# Pairing a Minibinder with an Exposed Strand Edge

The edge of a β-sheet offers backbone hydrogen bonds to any strand that can align with it, but the side chains on either face must also fit. Asymmetrical bis(5'-nucleosyl)-tetraphosphatase posed this problem for a 90-residue minibinder, at a site mixing aromatic rings with basic residues. All structures and binding effects here were computed, and none was measured.

Target: MLEEVSAGVLVYREAETVKYLLLHYPAGHWDFPKGHVEEDESIEETALRELREETGIGEDEIDLKNGFKETIDYIYKKRGELSHKKVIYFLGKTEKKEVKISKEHQGYRWLPFQEAKQKVTFRNARKLLEKSKDFLEGENTKKT

Starting binder: QREREERERRRRRAQARIAKFVKKNGAPPKKVGSYTIFDFEYNGKILEVALSADGDIAVAPASPSDVSPSELIEILYELYLFDDDDDFYR

Modelled complex:
């Protein structure tokens, strides 16, 4: 069975509310920026590189939140070959509203939490959004 | 073309298996882009299955880390979504 590791970032910005960045992938689904880990890269380096490549958001334009690191696992079969895919996600804040998607993607949206939950295609991505909201609320605990 | 016909045959078999499980469990599949997606409960856990237009199949737990990779493979075999004959003719 092949093993595949990817890394990505749940990207948010603060406007009137927290808004999350979603990408419209070539296959027609909505998901977060991510890509395969390359040789001699750390997981964090991969996430930042893929973010820049897919969205134009540079390493100096994103603040990765300490203590958020979540993993999605799935198994797929393609033409008789089994692959185990793991995607490791960070959570990051940007002040950058403008996004320059790569040519391979169909579009992007900045959406508040409930709309982002409804827009993401897969249930595991929806659970990641829930975990990110809980994390951000936890940072704000006791100071409201 | 023969390769196209074989791909379509695999897709039809996978769709028939999905339809059988949906009818039994009452949860209809949905289409998102090129995927056909359905959810089902297995051993108290919610799983999500995605079927591509080419007949490729993916399965994931709805909550991260609920199910091991080996359990997911067993579930795929129980759903009869793998076809070992396709592997034989490579």
């Amino acid at each position: 069975m092949l093993e595949e590791v990817s890394a990505g970032v749940l990207v948010y910005r603060e406007a009137e509310t927290v808004k999350y960045l979603l990408l419209h992938y070539p296959a027609g689904h909505w998901d977060f920026p991510k890509g395969h880990v390359e040789e001699d890269e750390s997981i964090e380096e991969t996430a930042l590189r893929e973010l820049r490549e897919e969205t134009g958001i540079g390493e100096d334009e994103i603040d990765l939140k300490n203590g958020f690191k979540e993993t999605i696992d799935y198994i797929y079969k393609k033409r008789g070959e089994l692959s185990h895919k793991k995607v490791i996600y960070f959570l990051g804040k940007t002040e950058k509203k403008e996004v320059k998607i790569s040519k391979e993607h169909q579009g992007y949206r900045w959406l508040p939490f409930q709309e982002a939950k409804q827009k993401v295609t897969f249930r595991n991505a929806r659970k990641l959004l829930e975990k990110s909201k809980d994390f951000l609320e936890g940072e704000n605990t006791k100071k409201t | 073309q023969r390769e196209r016909e074989e791909r379509e045959r695999r897709r039809r078999r996978a769709q028939a298996r999905i339809a059988k499980f949906v009818k039994k469990n009452g949860a209809p599949p949905k289409k998102v882009g090129s995927y056909t997606i359905f959810d089902f409960e297995y051993n108290g856990k919610i799983l999500e299955v995605a079927l591509s237009a080419d007949g490729d199949i993916a399965v994931a737990p709805a909550s991260p880390s609920d199910v091991s990779p080996s359990e997911l493979i067993e579930i795929l075999y129980e759903l009869y979504l793998f076809d070992d004959d396709d592997d034989f003719y490579r």

Each round applied several swaps to the reference, the best design up to that point.

## Around target F122 and R123

After V32T/E48R, the binder was predicted to hold the target far more loosely than the reference, with no reliable pose. Binder V32 had rested on target T121, while binder E48 lay against target F122 and R123 and hydrogen-bonded to the R123 backbone. Arginine cannot accept such a bond through its side chain and might have repelled R123, although the swaps were not tested separately.

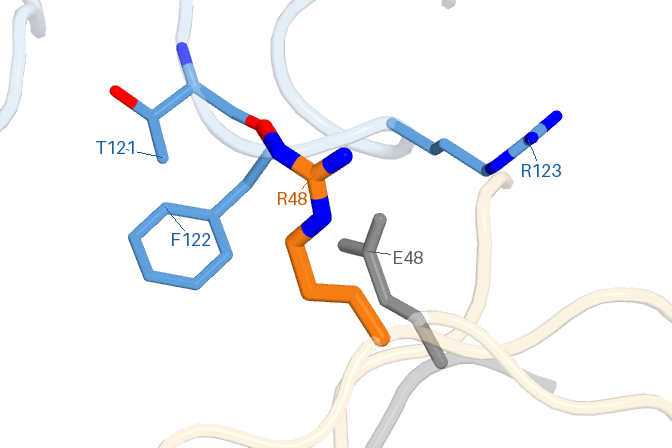
Binder swap E48R near target T121, F122 and R123, with the old side chain gray, the new one orange and target residues blue. These views use one predicted model apiece and draw its polar contacts as dashes; only those that persist from model to model count as bonds in the text.

The Y35K/I46L/E48A/P61Q variant was expected to bind much more weakly, and its placement was uncertain. Binder Y35 had covered target A27, H29 and F122, whereas I46 and P61 made only glancing contacts. Losing either the aromatic ring or the hydrogen-bonding group at 48 could have been responsible.

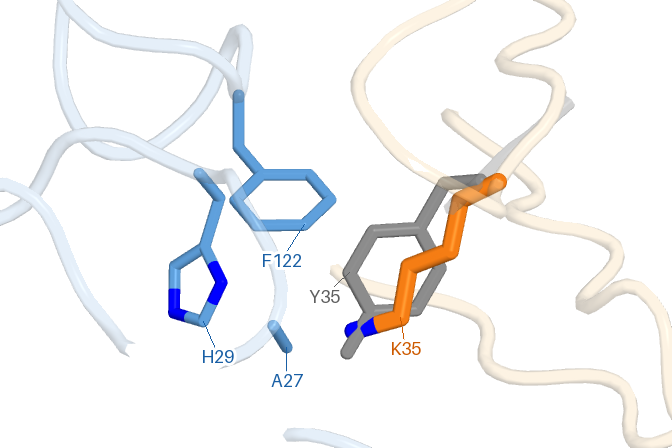
Binder swap Y35K near target A27, H29 and F122.

## The paired strand and its flanks

Predicted binding with I57M/A58G/A60E/R90V worsened. Binder M57 kept the backbone bond to target K77, and position 90 stayed out of contact. Glycine at 58 gave up the packing against target Y76, while E60 lay against target Y74 and N124. A lost methyl group, a more flexible strand or crowding at 60 might each have contributed.

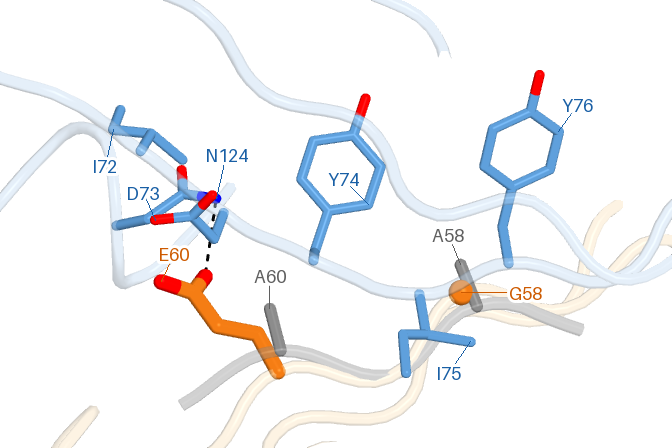
Binder swaps A60E and A58G near target I72, D73, Y74, I75, Y76 and N124.

The E48H/D83E variant showed sharply reduced binding in the model and no trustworthy pose. Binder D83 had only grazed target K77, so suspicion fell on position 48, where a rigid ring might not reach the target R123 backbone as glutamate had.

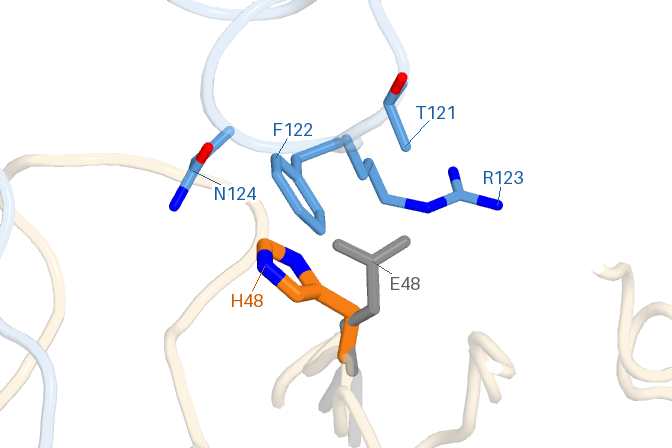
Binder swap E48H near target T121, F122, R123 and N124.

After S34A/P61L/F82Y/D87N, the binder was expected to hold on about as tightly as the reference, which stayed in place. Binder A34 lost serine's side-chain bond to target A27 but kept the backbone pairing. Binder Y82 still touched target L82, though no longer K77, and N87 made no lasting contact. New contacts from binder L61 to target D73 and binder L81 to target K77 brought no net gain.

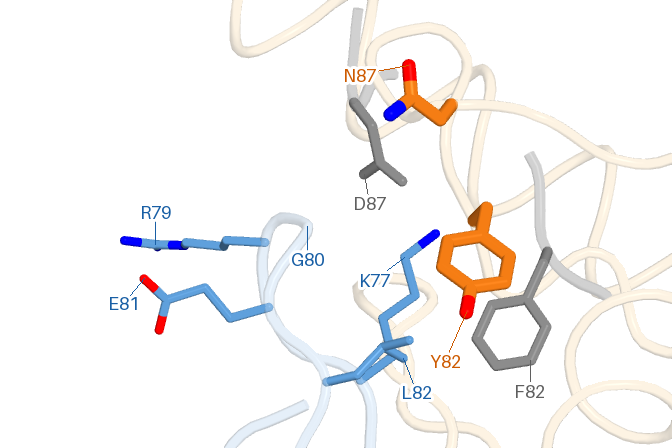
Binder swaps F82Y and D87N near target K77, R79, G80, E81 and L82.

The S34Q/D39H/I46Q/A60G variant was predicted to bind on par with the reference and was not retained. Binder Q34 preserved the backbone bond to target A27, and H39 traded a salt bridge with target R123 for packing. Binder Q46 lost a marginal contact, and G60 only brushed target D73 and Y74. Neither the salt bridge nor the methyl group at 60 appeared indispensable.

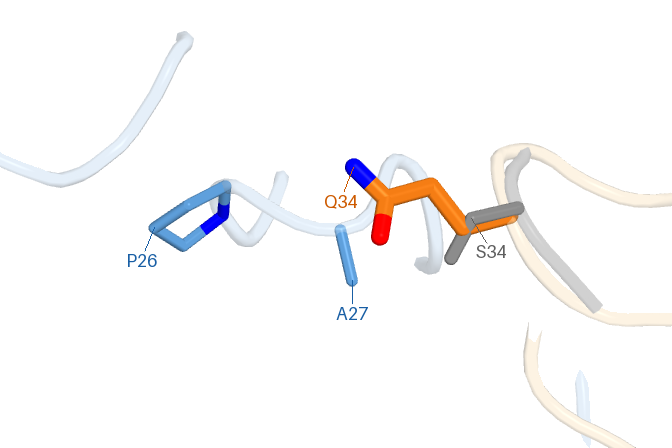
Binder swap S34Q near target P26 and A27.

Modelled binding with E48W/P61N worsened greatly, leaving the pose unresolved. Binder position 61 had already tolerated leucine, which pointed tentatively to the bulky tryptophan beside target F122 and R123. Every variant so far that lacked a reliable pose had replaced binder E48, though always alongside other swaps.

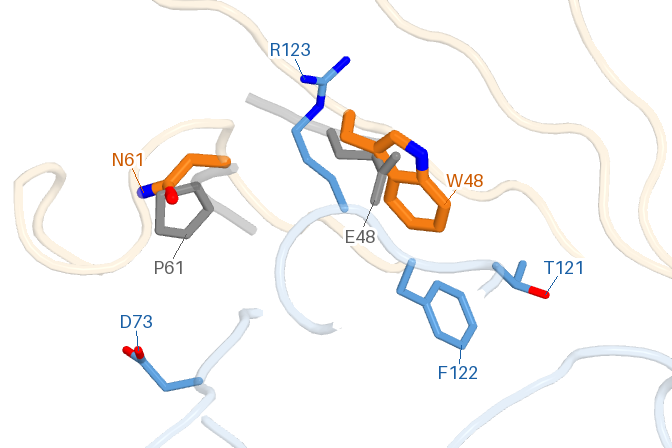
Binder swaps E48W and P61N near target D73, T121, F122 and R123.

## The second helix and the loop at 34

The I73W/R90Y variant showed essentially unchanged predicted binding and was set aside. Binder I73 had touched target M1, but W73 lay against target K77 and L82 in a shifted pose, with Y90 out of contact. Binder D56 gained a hydrogen bond to target Y76, and binder A62 met target I75. The large ring seemed to be accommodated by rearrangement, without benefit.

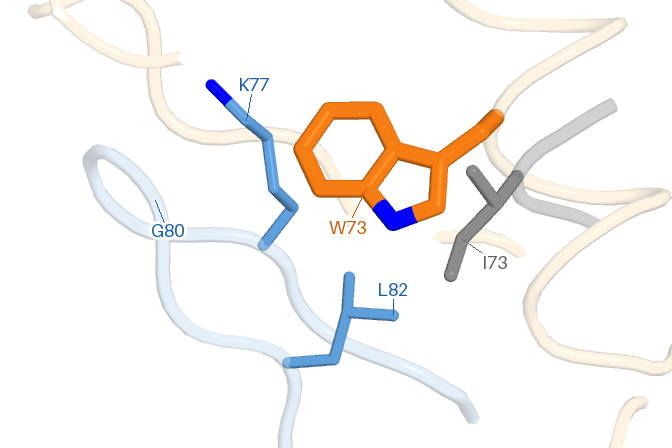
Binder swap I73W near target K77, G80 and L82, with the old binder laid onto the new pose.

After V22L/S34E, the binder was predicted to grip more tightly, and this design became the reference. Binder L22, in the first helix, had no persistent target contact. E34 kept the backbone bond to target A27 and packed against it, while binder R11 reached target R79. Alanine and glutamine had made the same contacts at 34, so these did not explain the gain. Added negative charge near a basic site, or better internal packing by L22, remained possibilities.

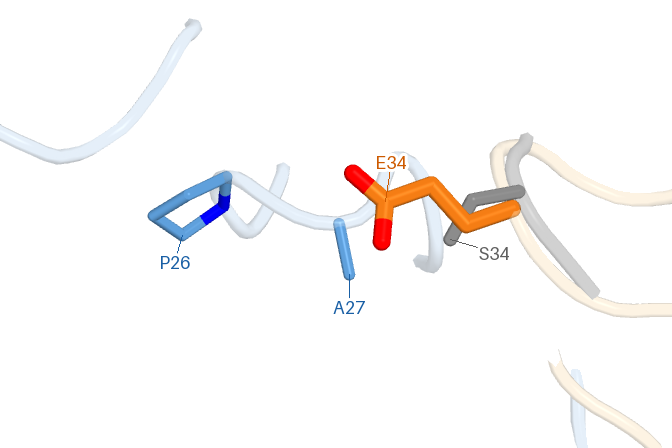
Binder swap S34E near target P26 and A27.

## Target I75 and the loop beyond the paired strand

The S52D/V59I variant was expected to bind more strongly and became the new reference. Binder I59 retained the backbone bond to target I75 and added side-chain packing against it. Isoleucine keeps valine's strand-favoring β-branch while reaching one carbon farther, a plausible advantage here. Binder D52 only skimmed target Y76, and the contact from binder R11 to target R79 disappeared.

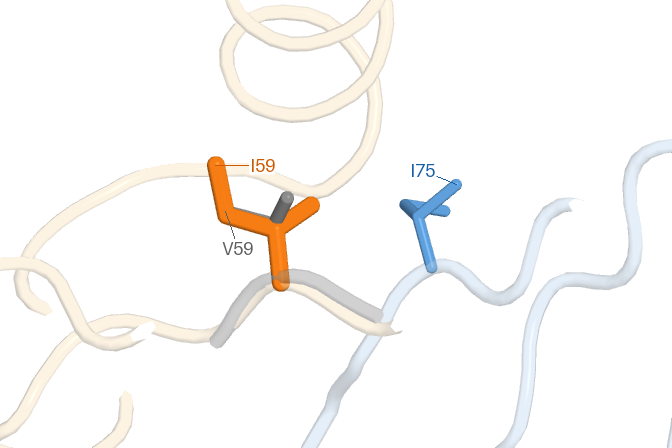
Binder swap V59I near target I75.

Computed binding with D56T/I59Y/A62T/S63P worsened greatly as the pose shifted. Binder Y59 turned toward target Y74, F122 and N124, and the backbone bond to target I75 passed to binder A60, suggesting a slip in strand register. Binder T56 left target Y76, K78 and R79 for K77, and T62 left target R123 for D73 and Y74. Binder P64, next to the new proline, lost target N124 and K127. The new hydrogen bonds apparently could not compensate.

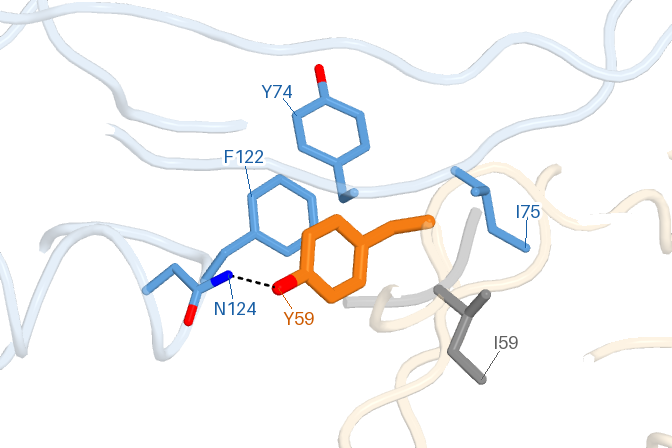
Binder swap I59Y near target Y74, I75, F122 and N124.

The G33V/P64S variant showed greatly reduced predicted binding. Binder S64 hydrogen-bonded to target T71 and D73, abandoning proline's seat against target N124 and K127. Binder V33 stayed peripheral, but neighboring E34 lost its backbone bond to target A27. Both swaps may have disturbed loop shape, since glycine permits unusual backbone angles and proline restricts them.

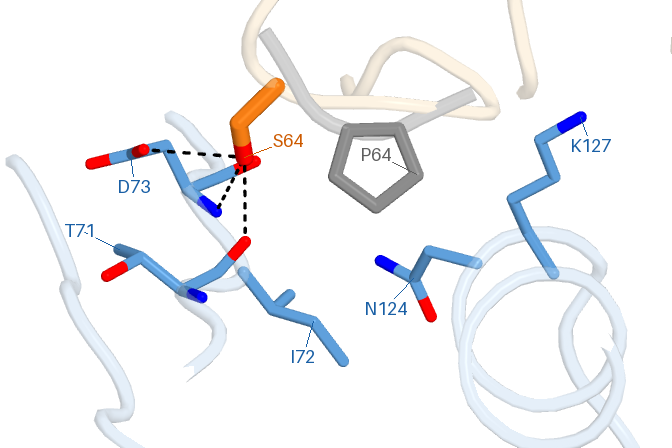
Binder swap P64S near target T71, I72, D73, N124 and K127.

After A60N/L76A, the binder was modelled as holding on far more loosely. Shortening binder L76 removed most of its helix-side packing against target I75 and K77. N60 still met target Y74, but binder A62 lost target R123 and binder P64 lost target N124. Together with the glutamate and glycine variants, this suggested that position 60 had room only for a small residue.

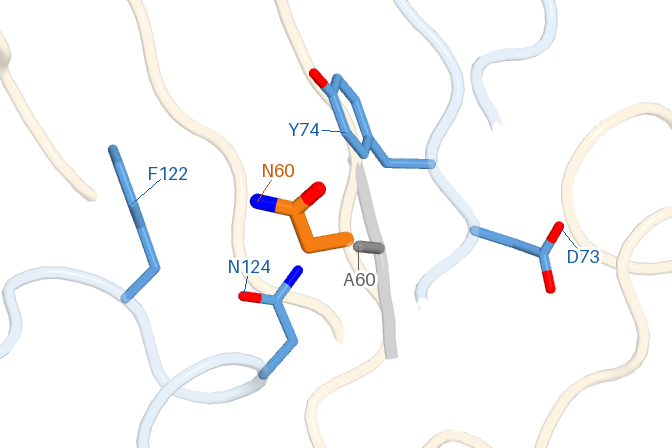
Binder swap A60N near target D73, Y74, F122 and N124.

## The rim and the face over target H29 and T121

The E48Q/D56N/E78R/F82L variant was predicted to bind more strongly and replaced the reference. Binder Q48 kept the hydrogen bond to the target R123 backbone, suggesting that glutamate's shape and hydrogen-bonding tip had mattered more than its charge. Binder N56 still lay against target Y76 and K78 but lost the bond to R79. Binder R78 and L82 made no stable contact, while binder V32 gained target H29. These contacts did not reveal which swap helped.

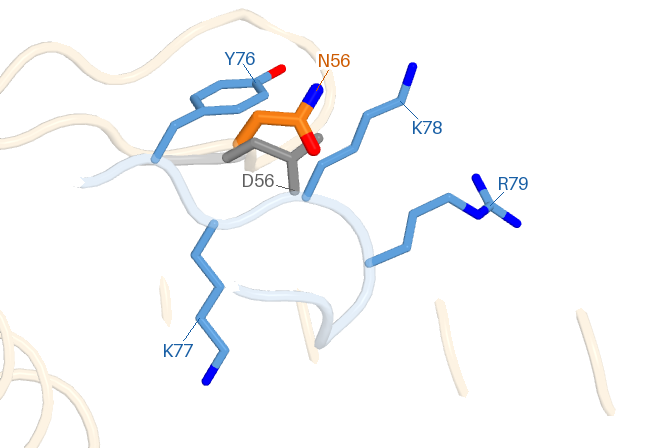
Binder swap D56N near target Y76, K77, K78 and R79.

Predicted binding with V32S/I59V worsened. Binder S32 hydrogen-bonded to target T121 but lost H29, and V59 kept its backbone bond to target I75 without the packing. Binder K30 also approached the like-charged target R123. Both swaps removed nonpolar surface, and the result was consistent with the earlier gain accompanying I59.

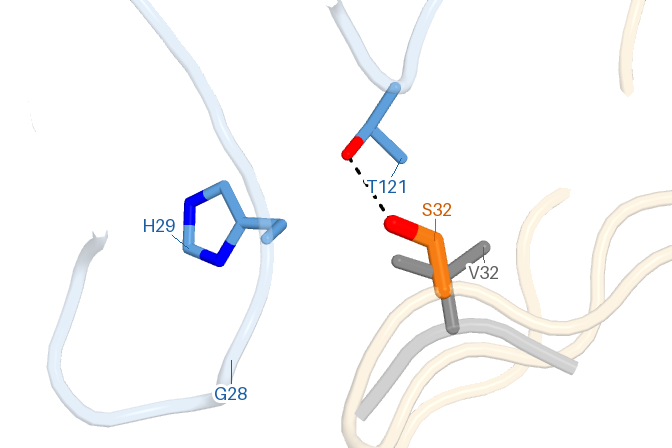
Binder swap V32S near target G28, H29 and T121.

The Y35L/I37L variant showed about the same computed binding, so the reference stood. Binder L35 kept target H29 and exchanged A27 for F122, while L37 touched both target T121 and F122. Nonpolar coverage thus seemed to matter more than aromaticity. Binder I59 lost its packing on target I75, a caution against resting too much on that one contact.

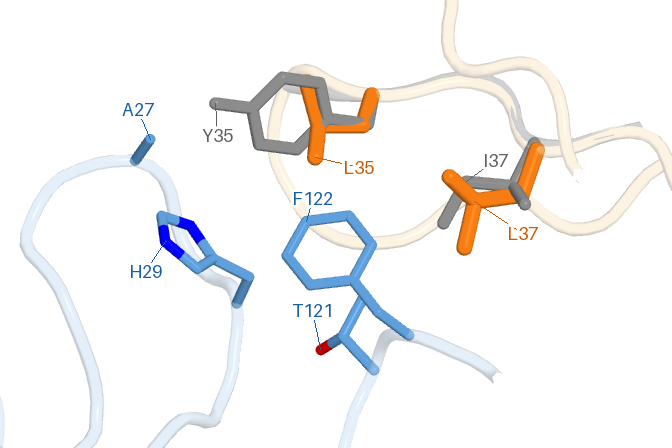
Binder swaps Y35L and I37L near target A27, H29, T121 and F122.

## The whole interface

The best design carried V22L/S34E/E48Q/S52D/D56N/V59I/E78R/F82L. It had a confidently modelled interface and was predicted to bind far better than the starting binder.

Final binder: QREREERERRRRRAQARIAKFLKKNGAPPKKVGEYTIFDFEYNGKILQVALDADGNIAIAPASPSDVSPSELIEILYRLYLLDDDDDFYR

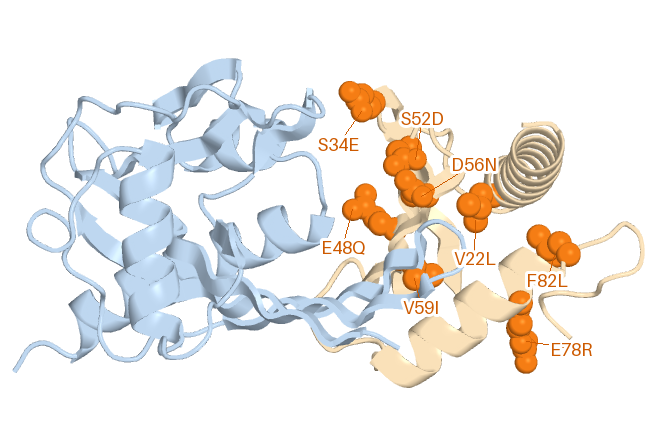
The final complex, with the target pale blue, the binder pale orange and side chains that differ from the start as orange spheres.

The predictions favored a strand held in register, with binder 57 and 59 paired to target K77 and I75. Isoleucine suited 59, and alanine or glycine suited 60 beside target Y74. Binder L72, I73 and L76 supplied nonpolar cover around target I75, while P64 rested on target N124 and K127.

On the other flank, they favored glutamine or glutamate at binder 48 to engage the target R123 backbone, and hydrophobic side chains at binder 32, 35 and 37 over target H29, T121 and F122. Binder 34 tolerated several side chains while its backbone stayed paired with target A27.

Because swaps always came in groups, the warnings remained inferences. The predictions argued against arginine, alanine or rings at binder 48, tyrosine at 59, larger polar residues at 60, shortening L76, and replacing G33 and P64. Extra hydrogen bonds did not appear to repay the loss of strand register or close packing.